# A minibinder at the strand edge of a KdgM family porin

The surface covered by this binder has two parts: the edge of the target's last β-strand, lined with aromatic and aliphatic side chains, and an adjoining sheet face that carries many arginines and lysines. The target is an oligogalacturonate-specific porin of the KdgM family from Enterobacteriaceae, and the binder is a 77-residue miniprotein. Every verdict on binding below comes from a prediction of the interface, and the structures too are computed rather than measured.

Target sequence: MFWLDTTQYWSTYEHGLSAGYDFSKEWKVSGRFRYDMDKATDKSKGYGNDDRNNRRYDVWIDYRPQKTNFQYQLNLVYYNNGYLTWNDGHKNYTASFKVGYKMGSWIPYMSIADYKGVDKTSSNRQIRWRWGLTYTF

Starting design: GALLRIPISIILDPKGKILPFRNVVLPKDKSKIPPKLLKELEELAEKLRKENAKYGPAAKEEEKEEEEELERDLANQ

A model of the two together, with the target as the first chain:
């Protein structure tokens, strides 16, 4: 399945092309290419001196074994940005792993990521912990 | 169906800086959420969005990723 989208978020126009494939009832792989056109000129927002176009590539691998309530996801993100990113370059990545457990309408989950960081000019990588609760209706 | 998500994201800097993101994420299709509850959730989401804003562009990116993740999960139901 393929789809296209465009979203405006603040000064950024994001154009996405996505695809997904179910290998089985338990395994799904999906991906997205996103092209961001950032028109911000305000240096205080961390975008540098000029508007920059950014490229982002996502891959997701979802595993939902039929005999358990556990749900797993691996997400890999690659950035190729027009302005500097972490690690003193125009390229960066994030790799994350999520585990959820279905308890009826509730799905508590936790994830950990090797994260690109919040400061685009820093070479330091950060760890992102995330946990939460998904409720289904 | 519809999904509601309440994520807490903690970003840990090796130098000890902690950037805790708290959010309430609602589906794009809100028609199945009771109106009174929807109002309370939207008010809470806006309050948290304002608190997260102090983290700059990282907050915007995290909020967007949480919204996309919810819609992906809903599509996988």
């Amino acid at each position: 399945m393929f789809w296209l989208d465009t979203t405006q978020y603040w000064s950024t126009y994001e154009h996405g092309l996505s695809a997904g494939y179910d290998f089985s009832k338990e395994w799904k792989v999906s991906g997205r290419f996103r092209y961001d056109m950032d028109k911000a000129t305000d240096k205080s927002k961390g975008y540098g001196n000029d508007d920059r176009n950014n490229r982002r590539y996502d891959v997701w691998i979802d595993y939902r074994p039929q005999k358990t309530n556990f749900q797993y996801q691996l997400n890999l993100v690659y950035y190729n940005n027009g302005y500097l990113t972490w690690n003193d370059g125009h390229k960066n990545y994030t790799a994350s792993f999520k585990v959820g457990y279905k308890m009826g309408s509730w799905i508590p989950y936790m994830s950990i990521a090797d994260y690109k960081g919040v400061d685009k000019t820093s070479s330091n990588r950060q760890i992102r912990w995330r946990w939460g609760l998904t409720y289904t209706f | 169906g519809a999904l509601l998500r309440i994520p807490i994201s903690i970003i840990l800097d090796p130098k000890g800086k902690i950037l805790p993101f708290r959010n309430v994420v609602l589906p794009k299709d809100k028609s199945k959420i009771p109106p009174k509850l929807l109002k309370e959730l939207e008010e809470l989401a806006e309050k948290l969005r304002k608190e997260n804003a102090k983290y700059g562009p990282a907050a915007k990116e995290e909020e967007k990723e949480e919204e996309e993740e919810l819609e992906r999960d809903l599509a996988n139901q």

The binder's first strand pairs with the target backbone from I127 to F137, while its second helix lies across the sheet face. Each mutant is made from the running best, initially the starting design, and compared with it.

## E66→D and Q77→Y

Binder E66, in the second helix, rests against target R130 and forms a salt bridge with it, while the terminal Q77 has no stable partner. The mutant ranks worse.

D66 keeps the bridge but not the packing, and Y77 reaches target R64, Q71 and I107, hydrogen-bonding to Q71. Shortening the acid may cost more than the new contacts supply, though either mutation could be responsible.

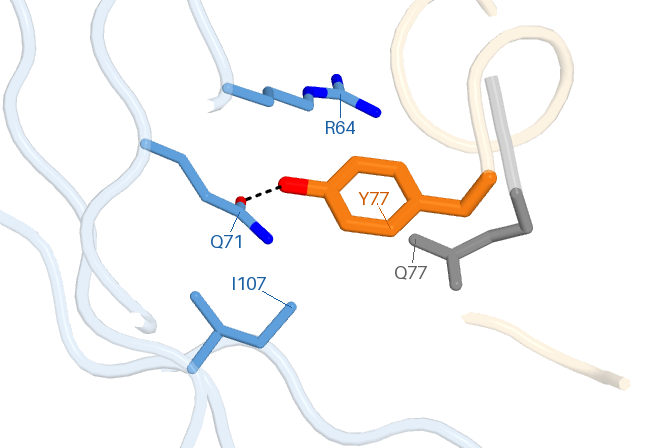
Q77→Y beside target R64, Q71 and I107, with the old side chain gray, the new one orange and target residues blue. These views use one predicted model apiece and draw its polar contacts as dashes; the discussion ignores those that don't recur across predictions.

## L3→Y, E62→R and E69→D

Strand residue L3 lies against target T134 and T136. In the helix, E62 hydrogen-bonds to target Y115 and bridges to R128 and R130, while E69 pairs with K98 and R130. The result is a predicted loss.

Y3 and D69 retain their partners, but R62 only grazes R128, and binder E65 loses its bridge to target R56. Charge reversal among the target's arginines is the likeliest cause.

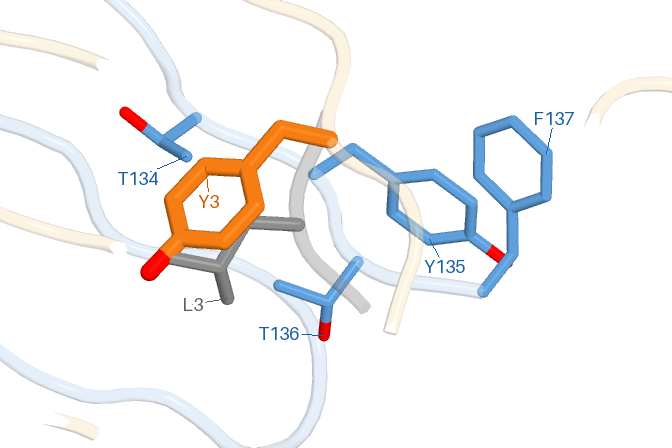
L3→Y with target T134, Y135, T136 and F137.

## I8→P, I11→F and R22→A

Binder I8 pairs its backbone with target W131, and I11 sits against target Y115, V118, Q126 and R128. R22, on the second strand, makes no lasting contact. The modelled interface deteriorates.

P8 still touches W131 but loses the backbone hydrogen bond, F11 gives up Q126, and A22 stays unengaged. Proline lacks an amide hydrogen and plausibly disturbs strand pairing, although its effect is not isolated.

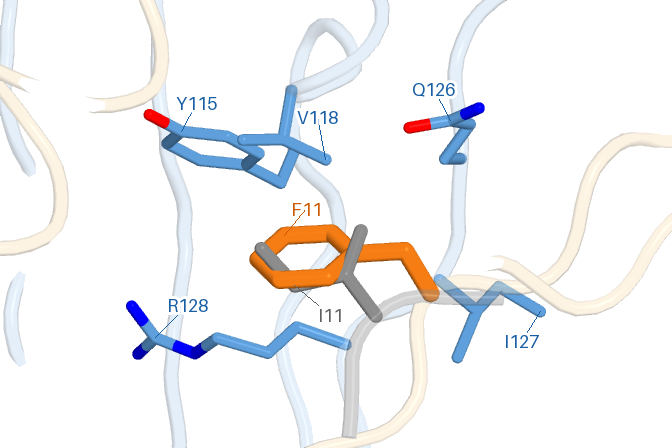
I11→F among target Y115, V118, Q126 and R128.

## I11→L, P34→V and E66→Q

Binder I11 occupies the patch around target Y115, loop residue P34 brushes target F137, and E66 bridges to R130. The ranking is essentially unchanged.

L11 keeps only Y115 and R128, V34 has no steady partner, and Q66 scarcely reaches R130. The salt bridge from position 66 seems dispensable, perhaps because other binder acids also engage R130.

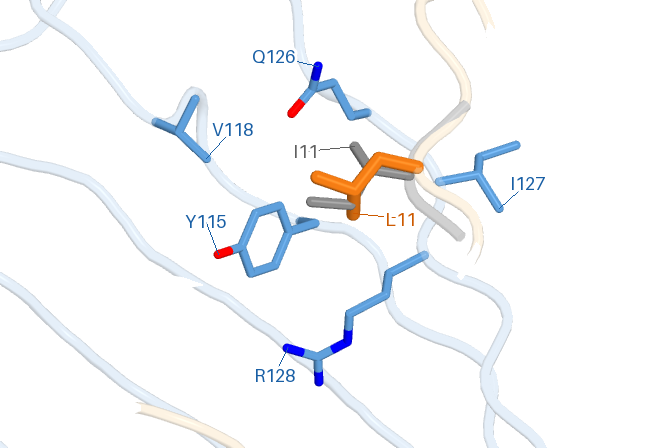
I11→L among target Y115, V118, Q126 and R128.

## I8→Q, K60→L and R72→Q

Binder I8 pairs with target W131. In the helix, K60 touches target Y9 and W10, and R72 engages S30, W60 and D62. The mutant is predicted to bind about as well.

Q8 preserves both backbone pairing and packing, and L60 retains W10. Q72 loses the D62 salt bridge but still hydrogen-bonds to S30 and leans on W60. New contacts elsewhere, including a bridge from binder E68 to target R56, may compensate.

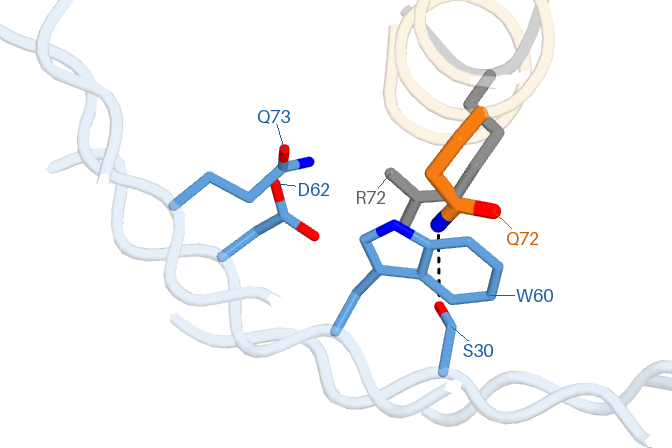
R72→Q with target S30, W60, D62 and Q73.

## I10→Y, N76→L and Q77→A

Binder I10 pairs with the backbone of target W129 and leans on W131. Near the binder's end, N76 hydrogen-bonds to target K28 and Q77 is free. Predicted binding holds level.

Y10 keeps the pairing and shifts its packing to W129, L76 loses the hydrogen bond, and A77 remains free. The bond to K28 appears to contribute little.

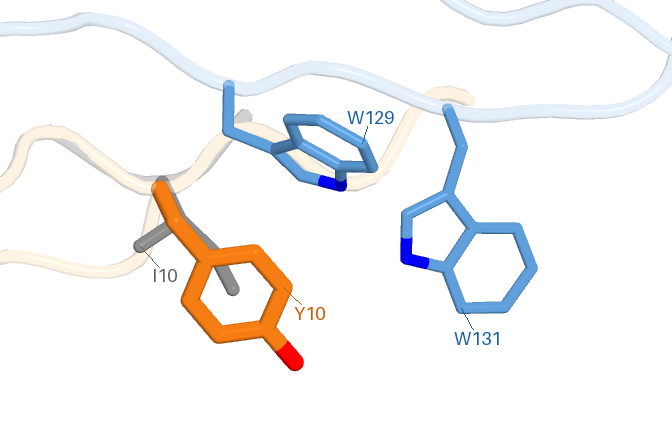
I10→Y beside target W129 and W131.

## L3→W, E63→G and K64→V

Binder L3 covers target T134 and T136. In the helix, E63 hydrogen-bonds to target Y9, and K64 grazes T7 and E14. Together the mutations are predicted to diminish binding.

W3 covers the same threonines, but G63 and V64 make no stable contact, and binder K60 stops packing against Y9. Glycine and valine both suit helices poorly, so this segment may be loosened.

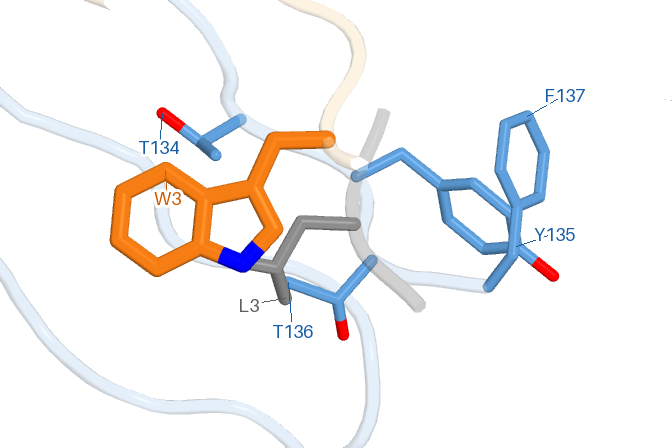
L3→W with target T134, Y135, T136 and F137.

## R5→Q and E69→D

Strand residue R5 touches target Y109 and hydrogen-bonds to T134, close to the like charge of K98. Binder E69 bridges to K98 and R130. The mutant ranks about the same.

Q5 keeps the T134 bond but leaves Y109, and D69 reaches only R130. Relief of repulsion may offset the lost contacts.

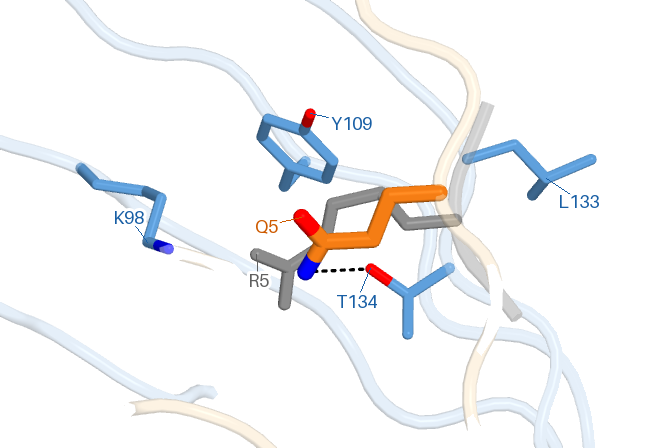
R5→Q with target K98, Y109, L133 and T134.

## L4→I and E65→K

Binder L4 pairs with target Y135 and touches F137, while helix residue E65 bridges to target R56 and R128. This mutant is predicted to bind worse.

I4 preserves its contacts and adds packing against Y135. K65 forfeits the bridges and brings a positive charge near R128, which makes it the more probable source of the loss.

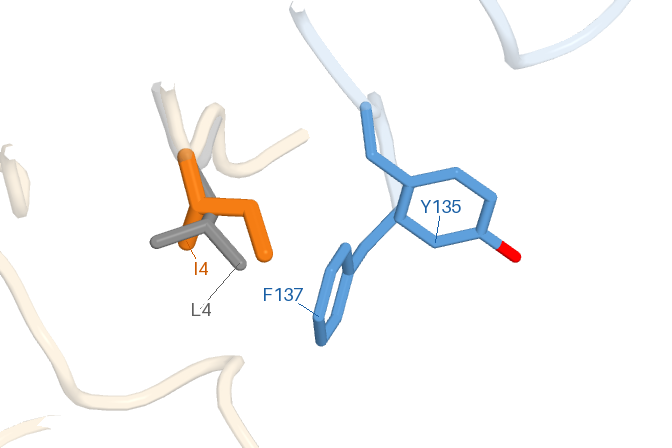
L4→I beside target Y135 and F137.

## R5→Q, E66→K and R72→L

Binder R5 contacts target Y109 and T134, E66 pairs with R130, and R72 engages S30, W60 and D62. The combination brings a predicted loss.

Q5 merely rests on T134, L72 keeps only W60, and K66 sets a like charge against R130. Glutamine is tolerated at each of these positions in earlier mutants, so suspicion falls on repulsion from K66 or on leucine's inability to hydrogen-bond to S30.

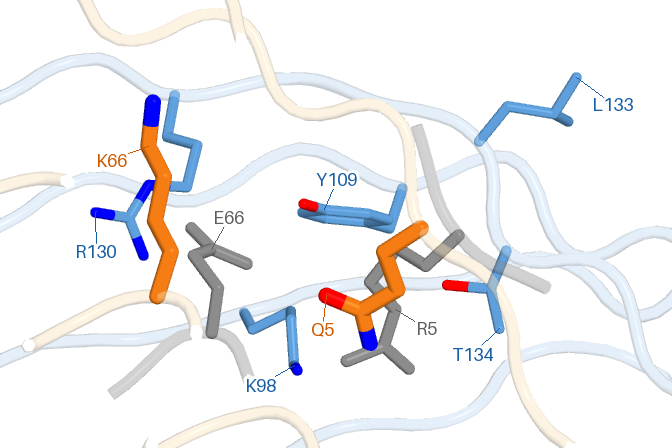
R5→Q and E66→K with target K98, Y109, R130 and T134.

## P7→S, L12→F and K64→E

In the binder strand, P7 lightly touches target Y109, W131 and G132, and L12 pairs with the backbone of I127. Helix residue K64 skims target T7 and E14. The modelled interface improves, and this mutant becomes the running best.

S7 settles against target R130, F12 adds packing on W129 to its backbone bond, and E64 meets Y9, despite lying near the like charge of E14. Removing a strand proline, adding an aromatic contact and making the helix more acidic could each help, but their shares cannot be separated.

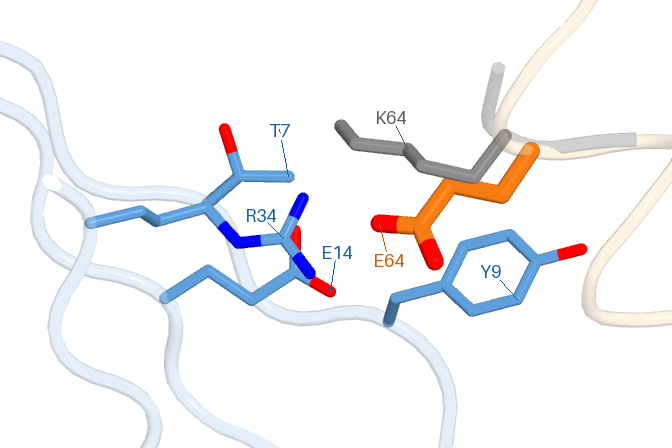
K64→E with target T7, Y9, E14 and R34.

## A58→Y and D73→Q

Toward opposite ends of the binder helix, A58 touches target V118 and D73 bridges to K98. The mutant ranks worse than the new running best.

Y58 hydrogen-bonds to target K116 and spreads over G117, V118 and K120. Binder Q73 loses the bridge, and R5 loses its bond to target T134. These losses may outweigh the added loop contacts, or the large ring may shift the helix.

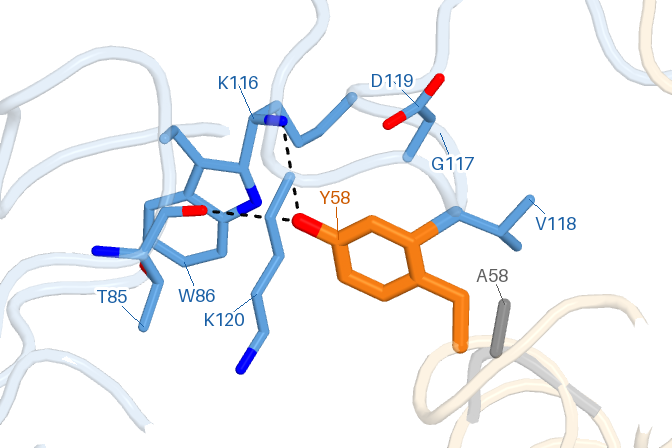
A58→Y beside target K116, G117, V118 and K120.

## I11→Y and L19→Y

Binder I11 contacts target Y115, V118, Q126 and R128, and L19 reaches V118 from the second strand. The pair is predicted to boost binding, and both mutations join the running best.

The tyrosines keep the same partners. Around them, binder D13 gains a hydrogen bond to target N124, F21 meets V118 and E61 bridges to K120, although some contacts elsewhere lapse. The larger rings may seat the binder better against this target loop.

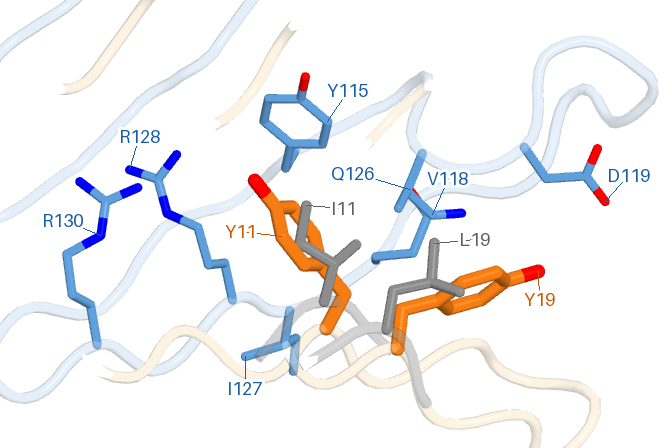
I11→Y and L19→Y with target Y115, V118, Q126 and R128.

## I6→L, Y11→D and E67→L

Binder I6 pairs with and packs against target L133, Y11 covers the Y115 and V118 patch, and helix residue E67 brushes target Y9. Predicted binding diminishes.

L6 keeps only the backbone bond, and L67 has no steady partner. D11 gains a salt bridge to target R128 but abandons Y115, V118 and Q126, suggesting that packing matters more here than charge pairing.

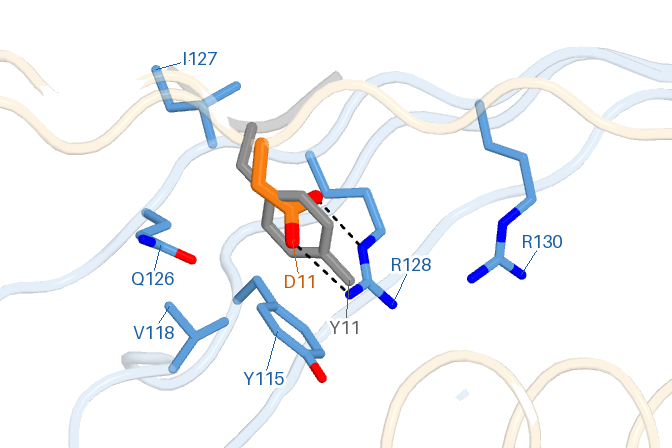
Y11→D among target Y115, V118, Q126 and R128.

## I8→P and E64→K

Binder I8 pairs with target W131, and E64 lies against target Y9. The mutant ranks worse.

This time P8 retains a backbone bond to W131. K64 keeps Y9 and bridges to target E14, but approaches the positive R34. Repulsion there, or strain from a proline within the strand, could explain the loss; the contacts do not settle which.

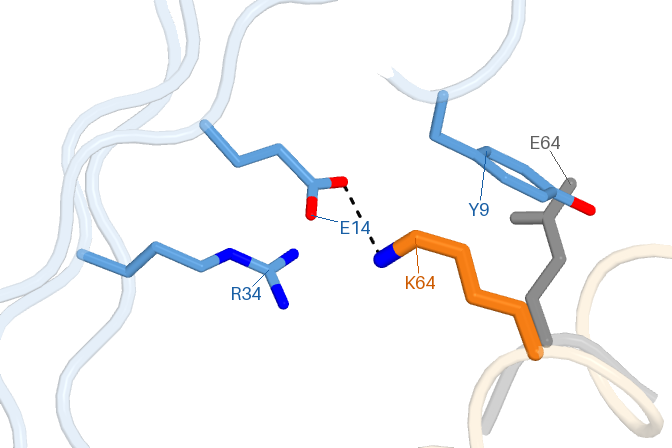
E64→K with target Y9, E14 and R34.

## L4→F and Y11→V

Binder L4 pairs with target Y135 and touches F137, while Y11 covers Y115, V118, Q126 and R128. The modelled interface is about as good as before, and the running best stands.

F4 adds packing on Y135, V11 keeps all the tyrosine's partners, and binder E62 regains target Y115 and R128. An aromatic ring at position 11 therefore seems unnecessary, at least alongside F4.

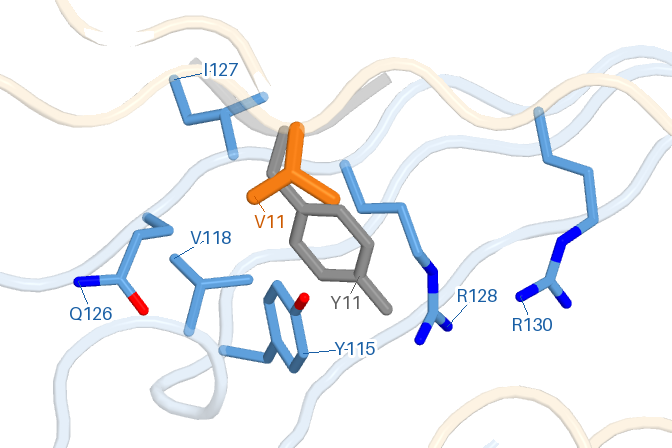
Y11→V among target Y115, V118, Q126 and R128.

## The resulting design

The overall best carries P7→S, I11→Y, L12→F, L19→Y and K64→E. It ranks far better than the starting design, and its interface is predicted with confidence.

Final design: GALLRISISIYFDPKGKIYPFRNVVLPKDKSKIPPKLLKELEELAEKLRKENAKYGPAAKEEEEEEEEELERDLANQ

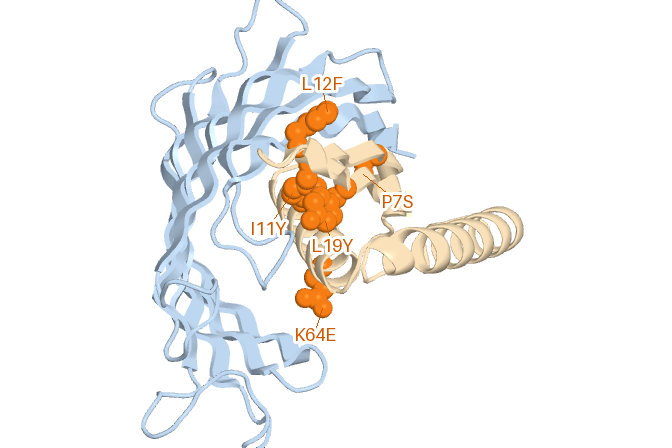
The final complex, with the target pale blue, the binder pale orange and side chains that differ from the start as orange spheres.

## What this target wants from a binder

The predictions favor a strand whose positions 2, 4, 6, 8, 10 and 12 pair with the target's edge. Side chains can vary at 4, 8 and 10, but both mutants with proline at 8 rank worse. Serine at 7 and phenylalanine at 12 belong to one favored combination, and tyrosines at 11 and 19 to another. Position 11 appears to need an uncharged side chain that packs around target Y115, and aspartate is best avoided there.

On the sheet face, the predictions favor an acidic helix, with binder positions 61, 62, 65, 66, 68, 69 and 73 meeting the target's arginines and lysines, and glutamate at 64 beside target Y9. Some salt bridges can be spared, but every mutant that introduces a positive charge at 62, 64, 65 or 66 is predicted to bind worse. Helix-weakening residues at 63 and 64 also look unfavorable, and extra bulk at 3, 58 or 77 brings no predicted gain in the combinations tried.